# Building an antibody interface on TusD

A histidine at the end of a helix, just after two glutamates, sits at the center of this site on TusD, a sulfurtransferase complex subunit from Pseudomonadota. The binder is an antibody Fv, numbered sequentially along each chain. All structures and outcomes here are computed predictions, with nothing measured at the bench.

Target sequence: MKYSIVINHSANQSDSPSTALAFAKELIHQKHQIYRVFLYQQAVELANEYQQLATDEEDISTQWRLFSEEHNLDVVVCIAAALRRGVVDKNEAERYTKNGNNCTEHFELAGLGQLIDAVVQSDRVISF

Starting design: VH: EVQLQQSGPELEKPGASVKISCMASGYDFTKYQMNWVKQSNGKSLEWIGNILPRDEYIRYNQKFKDKATLTVDKSSSTAYMQLKSLTSEDSAVYYCARIPLGKYLEDNNGYWGQGTSVTVSS VL: DIVMTQSPATLSVTPGDRVSLSCRASQSVGTRLHWYQQKSHESPRLLIKYATESVIPSRFSGSGSGSDFTLSINSVEPEDVGVYYCQNIKSDPLTFGSGTKLEIK

Predicted starting complex, target first:
């Protein structure tokens, strides 16, 4: 089956990013396809490479980045939510004259059209 | 040092099957996708698919989904590709390869096997 | 499928020339593109990863992003003879271009 995953909460607010990762790993174990992972609202913070956790804290953002690269997943970050929260890629940093960029290179900033596309293309869409 | 050592040349009849091996050494075999690539007559390269040994998740190029079967043996760090129902169009050199996909993996370099020639007689 | 179009198909040059090889993607691949060199009777060798990152400091450099990419050779040497391929690594299938054959006149 073809799945897409929507994550709405940051790791600081809830276990949603961890639960979503466990679900995604089980989809792979069960030989399902992941069409898109969409980071919405506060979850866009998962893409922020400037976050620094204490050494004894679980870094779910790094785990998502590694997992996404291991499976070459299409991870999309809601651009409006990202910009509002200070998550920018190279293009948006240039567009808005920012001093740098902090969005995970493997993740793509894009609009809600990519979420709509995921709904149309997937057999299931699961929200966390 | 990373090495990918492929099995030797194959000569087969039409309709037969062949299984090509790729033995990996010098890295954690389970962490990196193993890709398979076809090269016909030294011309264009075609990506067949890949497999991640840790979870045995396979991605196929749709062109090859009914031709190739990808497997691994984690205990011997060996990847396999089986080609079935061989025709002359399957005559090619086949490569196994690690193809880097991002910077978060510990080793983000590319490595290629030496190639395995498959010849399908008419 | 993302189609990778390379031009020219063959490029004949004199040692010392500066040359540029073109690769165009049918859809944006961002910077997720590799360049390979394949010498006669050898496996492909990764030259440039992620469009611009040279694997070995050398006369080879990559440029471009999105859908238009260039491999540049600052001063061609006889050992550079071979075929050069670009590869989409953004999305499956991870398609290759048809190659540019580099020859010495």

At the start, heavy CDR-H2 surrounds that histidine, target His71, and reaches toward target Ile28 and Lys31. Heavy CDR-H3 lies beside target Glu69, while the light chain meets target Asn72, His106 and Glu108. Each round begins from the current lead and is compared with it.

## Heavy loops around the helix end

Round 1 makes heavy G102D, and the design ranks far lower. The CDR-H3 glycine only grazes target Glu69, and with aspartate the antibody cannot be placed reliably. Repulsion is a reasonable inference, since the change brings a carboxylate to an already acidic stretch.

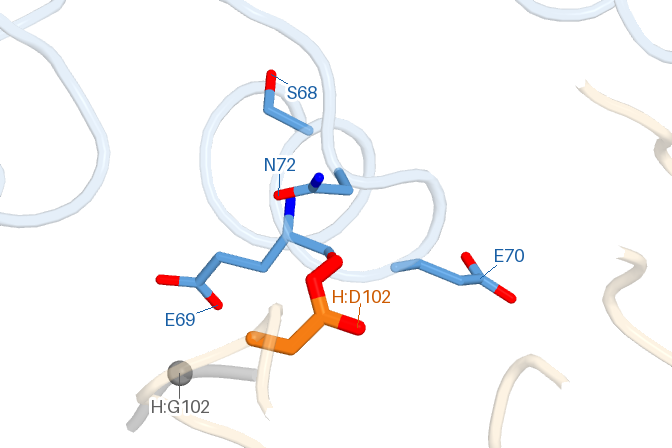
Heavy G102D is shown with the old residue in gray, the new one in orange, and target Ser68, Glu69, Glu70 and Asn72 in blue. Only one of the repeated predictions is pictured each time, with dashes for its possible hydrogen bonds; the text goes by what most predictions agree on, which may be fewer bonds.

In round 2, heavy Y57Q gives a large predicted loss. This CDR-H2 tyrosine rests against target Ile28, Lys31, His32 and His71 and hydrogen-bonds to the His32 backbone. The variant has no dependable binding arrangement. Glutamine can form hydrogen bonds, but it probably cannot replace a broad ring spanning two segments of the target.

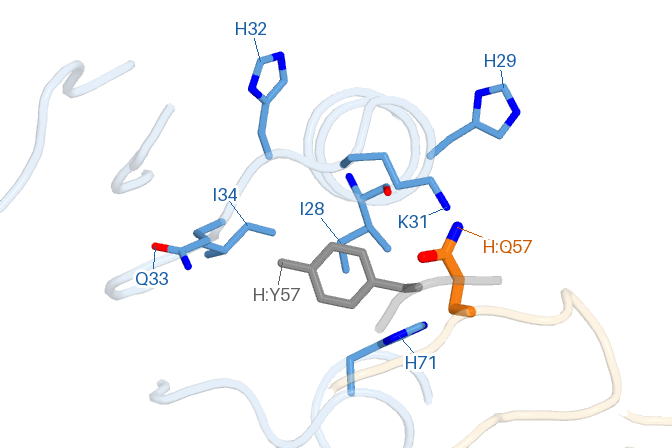
Heavy Y57Q appears among target residues including Ile28, Lys31, His32 and His71.

Heavy Y104D, in round 3, is computed to be unfavorable. The CDR-H3 tyrosine lies against target Glu49, Arg65, Leu66 and Glu69, with a hydrogen bond to Glu49. Aspartate keeps the backbone bond to Glu69 and forms a salt bridge with Arg65, but gives up most of the packing and puts its charge near Glu69. Neighboring heavy Lys103 also loses its backbone bond to Glu69. The new ion pair seems to repay only part of the cost.

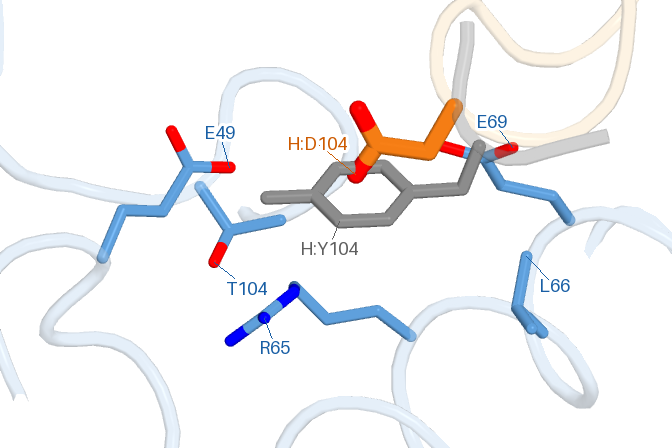
Heavy Y104D is drawn with target Glu49, Arg65, Leu66 and Glu69.

Round 4 tries heavy L105Y, which is predicted to be harmless, ranking about the same. Leucine only brushes target Leu66, Glu69 and Glu70, whereas tyrosine settles against Leu66 and Glu70. Heavy Tyr104 adds contacts with target Thr62 and Arg65, but heavy Arg59 loses its bond to the target His71 backbone. These effects may cancel, and the starting design remains the current lead.

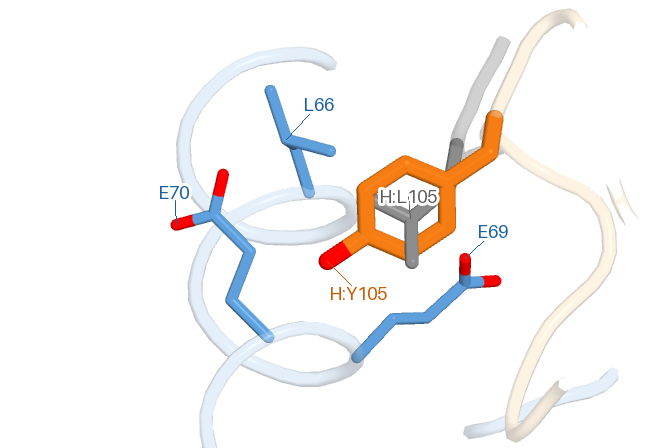
Heavy L105Y sits beside target Leu66, Glu69 and Glu70.

## Where CDR-L3 and CDR-H3 meet the target

Round 5 makes light L94M, and it ranks higher, becoming the current lead. Both side chains barely reach target Asn72, so the local contacts do not explain the result. Elsewhere, heavy Leu105 now presses against target Glu69, and light Lys90 gains a salt bridge with target Asp74. The flexible methionine may let the neighboring loops settle differently.

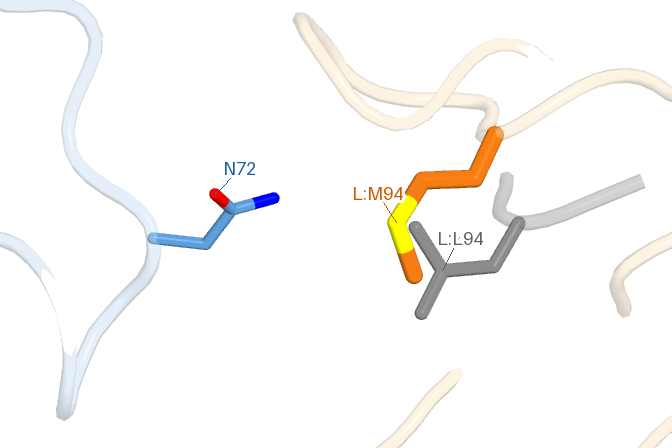
Light L94M is shown near target Asn72.

Heavy L105K, in round 6, is expected to reduce affinity sharply. In the current lead, leucine contacts target Leu66 and Glu69, and its backbone bonds to Glu69. Lysine finds no lasting partner despite the acids nearby. Heavy Tyr104 also loses its hold on Glu69 and its hydrogen bond to target Glu49. A complementary charge appears to be a poor substitute for nonpolar packing here.

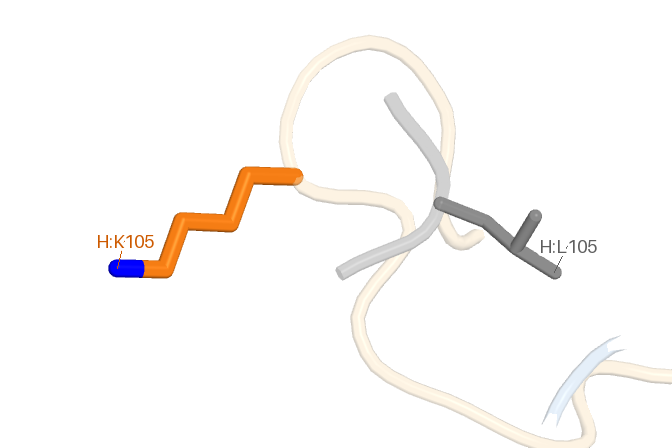
Heavy L105K is shown with the old binder laid onto the new pose and no target residue close enough to draw.

With heavy L105H in round 7, the design ranks far lower. Histidine keeps none of leucine's contacts, the antibody shifts on the target, and heavy Tyr104 loses its bond to target Glu49 and its packing against Arg65. Since tyrosine is tolerated in round 4, a ring alone is unlikely to be the problem. Histidine may offer too little hydrophobic surface for target Leu66.

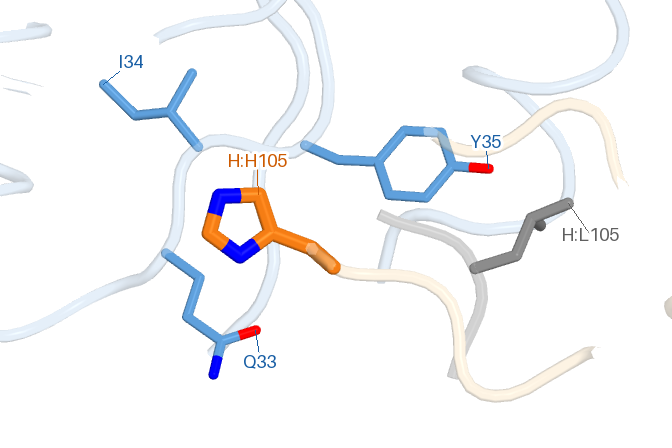
Heavy L105H appears with target Gln33, Ile34 and Tyr35, with the old binder laid onto the new pose.

## The CDR-H2 face and the CDR-H3 tip

Round 8 combines heavy D55W/R59N, for a predicted loss. Tryptophan keeps the backbone bond to target Lys31 and leans on Ile28 and His29, but sacrifices aspartate's hydrogen bond to His71. The shorter asparagine loses arginine's bonds to the target backbone at His71 and Asn72. Heavy Gln33 and light Lys90 also lose polar links, to target Glu70 and Asp74 respectively. Added bulk seems not to replace this network, though neither change can be blamed alone.

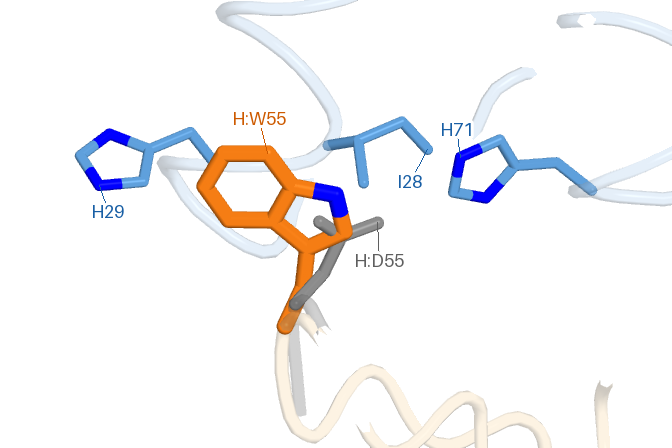
Heavy D55W is drawn with target Ile28, His29 and His71.

Heavy Y104H, in round 9, is predicted to be very harmful. The current lead's tyrosine hydrogen-bonds to target Glu49 and Arg65 and also nestles against Thr62, Leu66 and Glu69. Histidine yields no trustworthy pose. Its shorter side chain may be unable to reach the same partners.

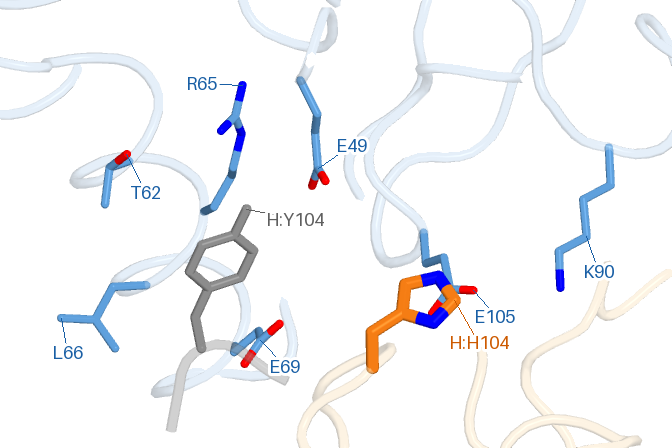
Heavy Y104H is laid onto the earlier design's pose, near target Glu49, Thr62, Arg65, Leu66 and Glu69.

Round 10 tries heavy Y104F, computed to be strongly unfavorable. Only the hydroxyl is removed, yet the complex can no longer be modelled with confidence. That suggests the polar links to target Glu49 and Arg65 matter in this arrangement. Aspartate's milder loss could reflect its own link to Arg65, although that comparison uses an earlier lead.

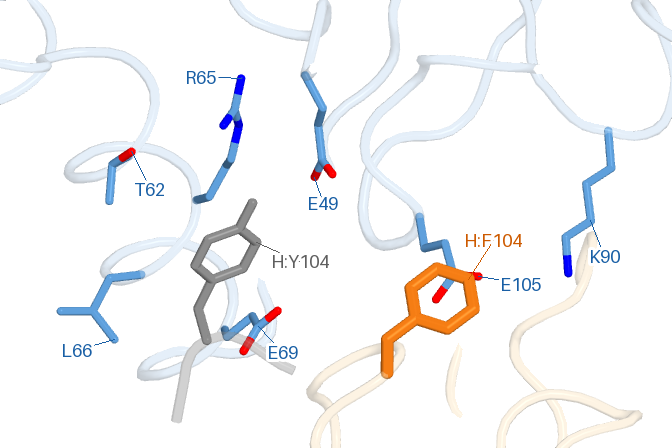
Heavy Y104F is overlaid on the earlier design's pose, with target Glu49, Thr62, Arg65, Leu66 and Glu69.

## The light chain along the strand

In round 11, light G30L/I89H is expected to enhance affinity, and both changes carry forward. The CDR-L1 glycine has no persistent contact, while leucine lies against target Glu108, whose methylene groups offer some nonpolar surface. In CDR-L3, histidine retains isoleucine's backbone bond to target Asn72. The salt bridge from light Lys90 to target Asp74 disappears. The new packing is a plausible reason for the gain, but the two changes are not tested separately.

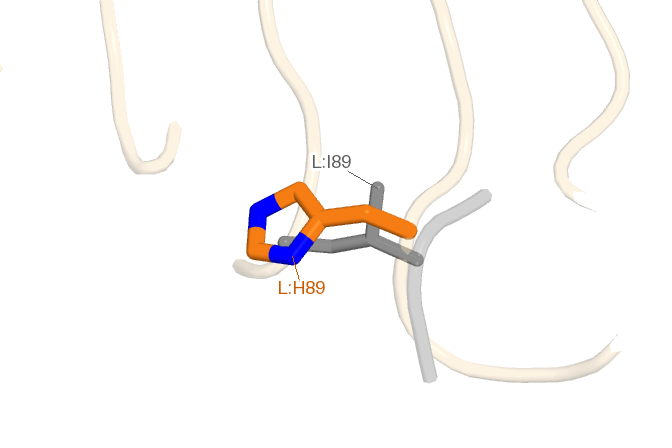
Light I89H is shown with no target residue near enough to draw.

## Heavy loops and the acidic patch

Round 12 pairs heavy R54K/L105I and ranks lower. Lysine preserves the salt bridge with target Glu70. Isoleucine keeps its backbone bond and packing at target Glu69 but no longer reaches Leu66. Heavy Leu101 also leaves target Asn72, and light Glu53 comes near the like-charged target Glu105. Isoleucine's branching close to the backbone may suit the loop less well, although the lysine could contribute too.

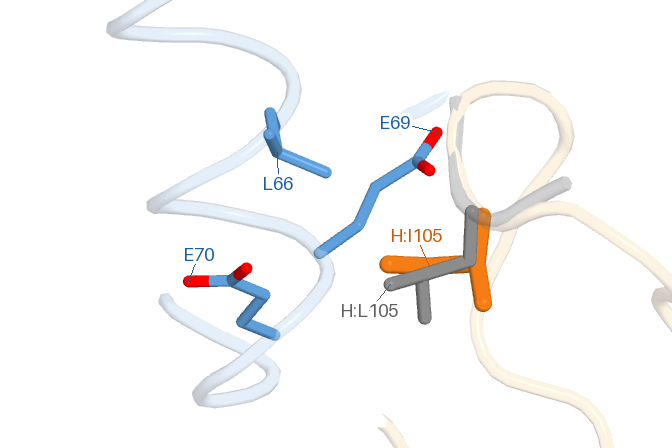
Heavy L105I appears beside target Leu66, Glu69 and Glu70.

Heavy K103R, in round 13, is predicted to be harmful. Both residues bond through their backbone to target Glu69, but arginine exchanges a salt bridge with Glu49 for one with Glu105 and approaches the target's own Lys90. Light Arg32 and His89 lose hydrogen bonds to target His106 and Asn72 respectively, although the light chain's bridge to target Asp74 returns. The nearby positive charge and the lost bonds may outweigh the new pairings.

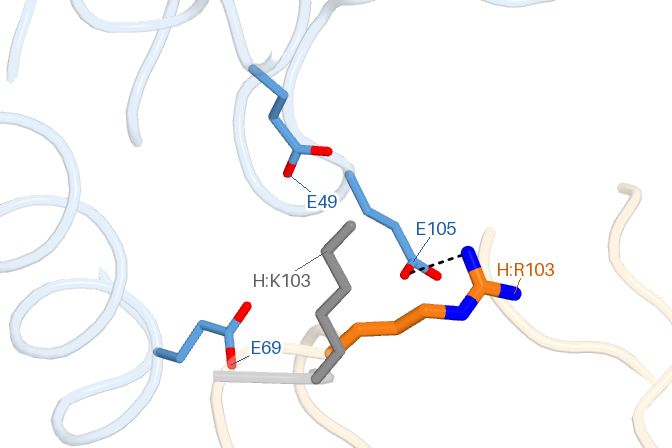
Heavy K103R is drawn with target Glu49, Glu69 and Glu105.

Round 14 makes heavy I99S/G102R, a predicted gain that becomes the current lead. Neither residue at position 99 holds on to the target, and Arg102 only skims target Glu69 and Glu105, so direct contacts explain little. A positive charge may suit this acidic patch, consistent with the aspartate result, but serine's part cannot be separated out. Elsewhere, heavy Gln33 and Tyr57 gain packing against target His71, and light Leu30 reaches target Ala110. Heavy Asp55 and Glu56 release their backbone bonds to target Lys31.

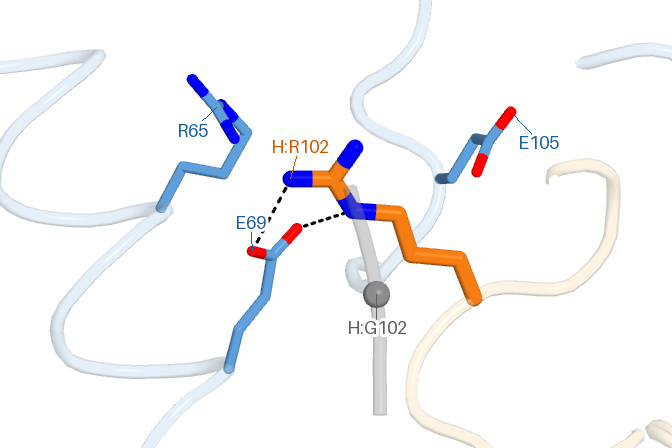
Heavy G102R is shown with target Arg65, Glu69 and Glu105.

With heavy Y57E/Y104H in round 15, the predicted loss is large. Glutamate gives up tyrosine's packing against target Ile28, Lys31 and His71 and its bond to the His32 backbone, leaving a faint touch on Ile34. Heavy Tyr104 by now only grazes target Glu105, and histidine there makes no stable contact. Position 57 loses more visible interactions, but Y104H is damaging alone in an earlier lead, so both may matter.

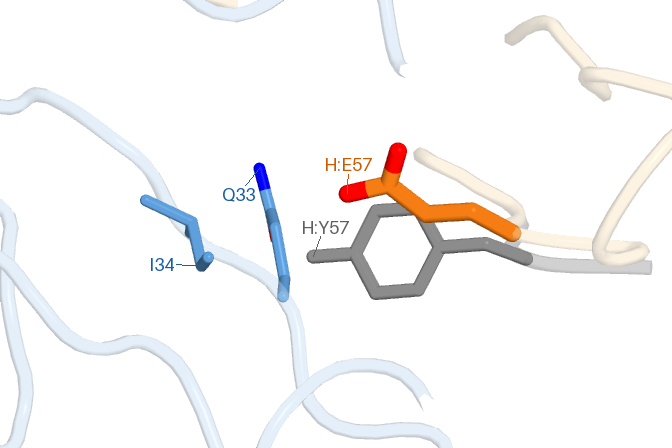
Heavy Y57E appears near target Gln33 and Ile34, with the old binder laid onto the new pose.

## The whole interface

The best design is the one from round 14, which ranks far higher than the start and has a confidently predicted interface. It carries heavy I99S/G102R and light G30L/I89H/L94M.

Final design: VH: EVQLQQSGPELEKPGASVKISCMASGYDFTKYQMNWVKQSNGKSLEWIGNILPRDEYIRYNQKFKDKATLTVDKSSSTAYMQLKSLTSEDSAVYYCARSPLRKYLEDNNGYWGQGTSVTVSS VL: DIVMTQSPATLSVTPGDRVSLSCRASQSVLTRLHWYQQKSHESPRLLIKYATESVIPSRFSGSGSGSDFTLSINSVEPEDVGVYYCQNHKSDPMTFGSGTKLEIK

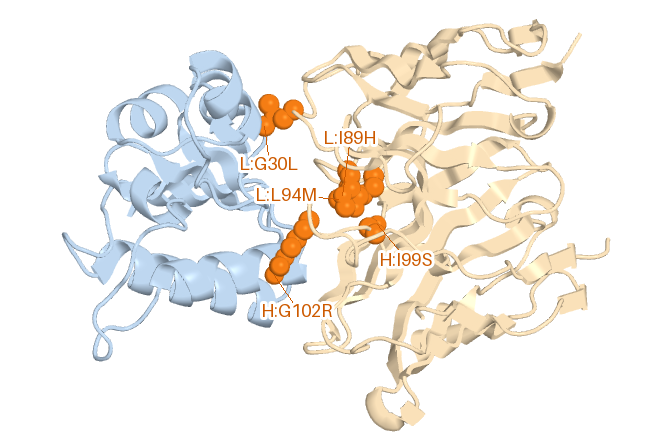
The final complex shows the target in pale blue, the binder in pale orange, and side chains that differ from the start as orange spheres.

The predictions favor a binder that encloses target His71 with both packing and hydrogen bonds. Heavy Tyr57 supplies a broad aromatic ring and Leu52 an aliphatic surface, while heavy Gln33, Asp55 and Arg59 provide the polar partners. Next door, heavy Arg54 pairs with target Glu70.

On the light chain, the favored design surrounds target Glu108 with nonpolar Leu30, hydrogen-bonding Thr31 and positive Arg32. Light Arg32 also bonds to target Asn72 and His106, and light Lys90 links to target Asp74 and Gln114 despite sitting near Arg36.

CDR-H3 makes no firm contact in the final model, yet it is sensitive in earlier leads. The predictions there favor keeping heavy Lys103 and Tyr104, leucine or tyrosine at heavy 105, and heavy Arg102 together with Ser99. They argue against adding acids beside target Glu69, putting lysine or histidine at heavy 105, stripping the hydrogen bonds around target His71, or trading heavy Tyr57 for a smaller polar side chain.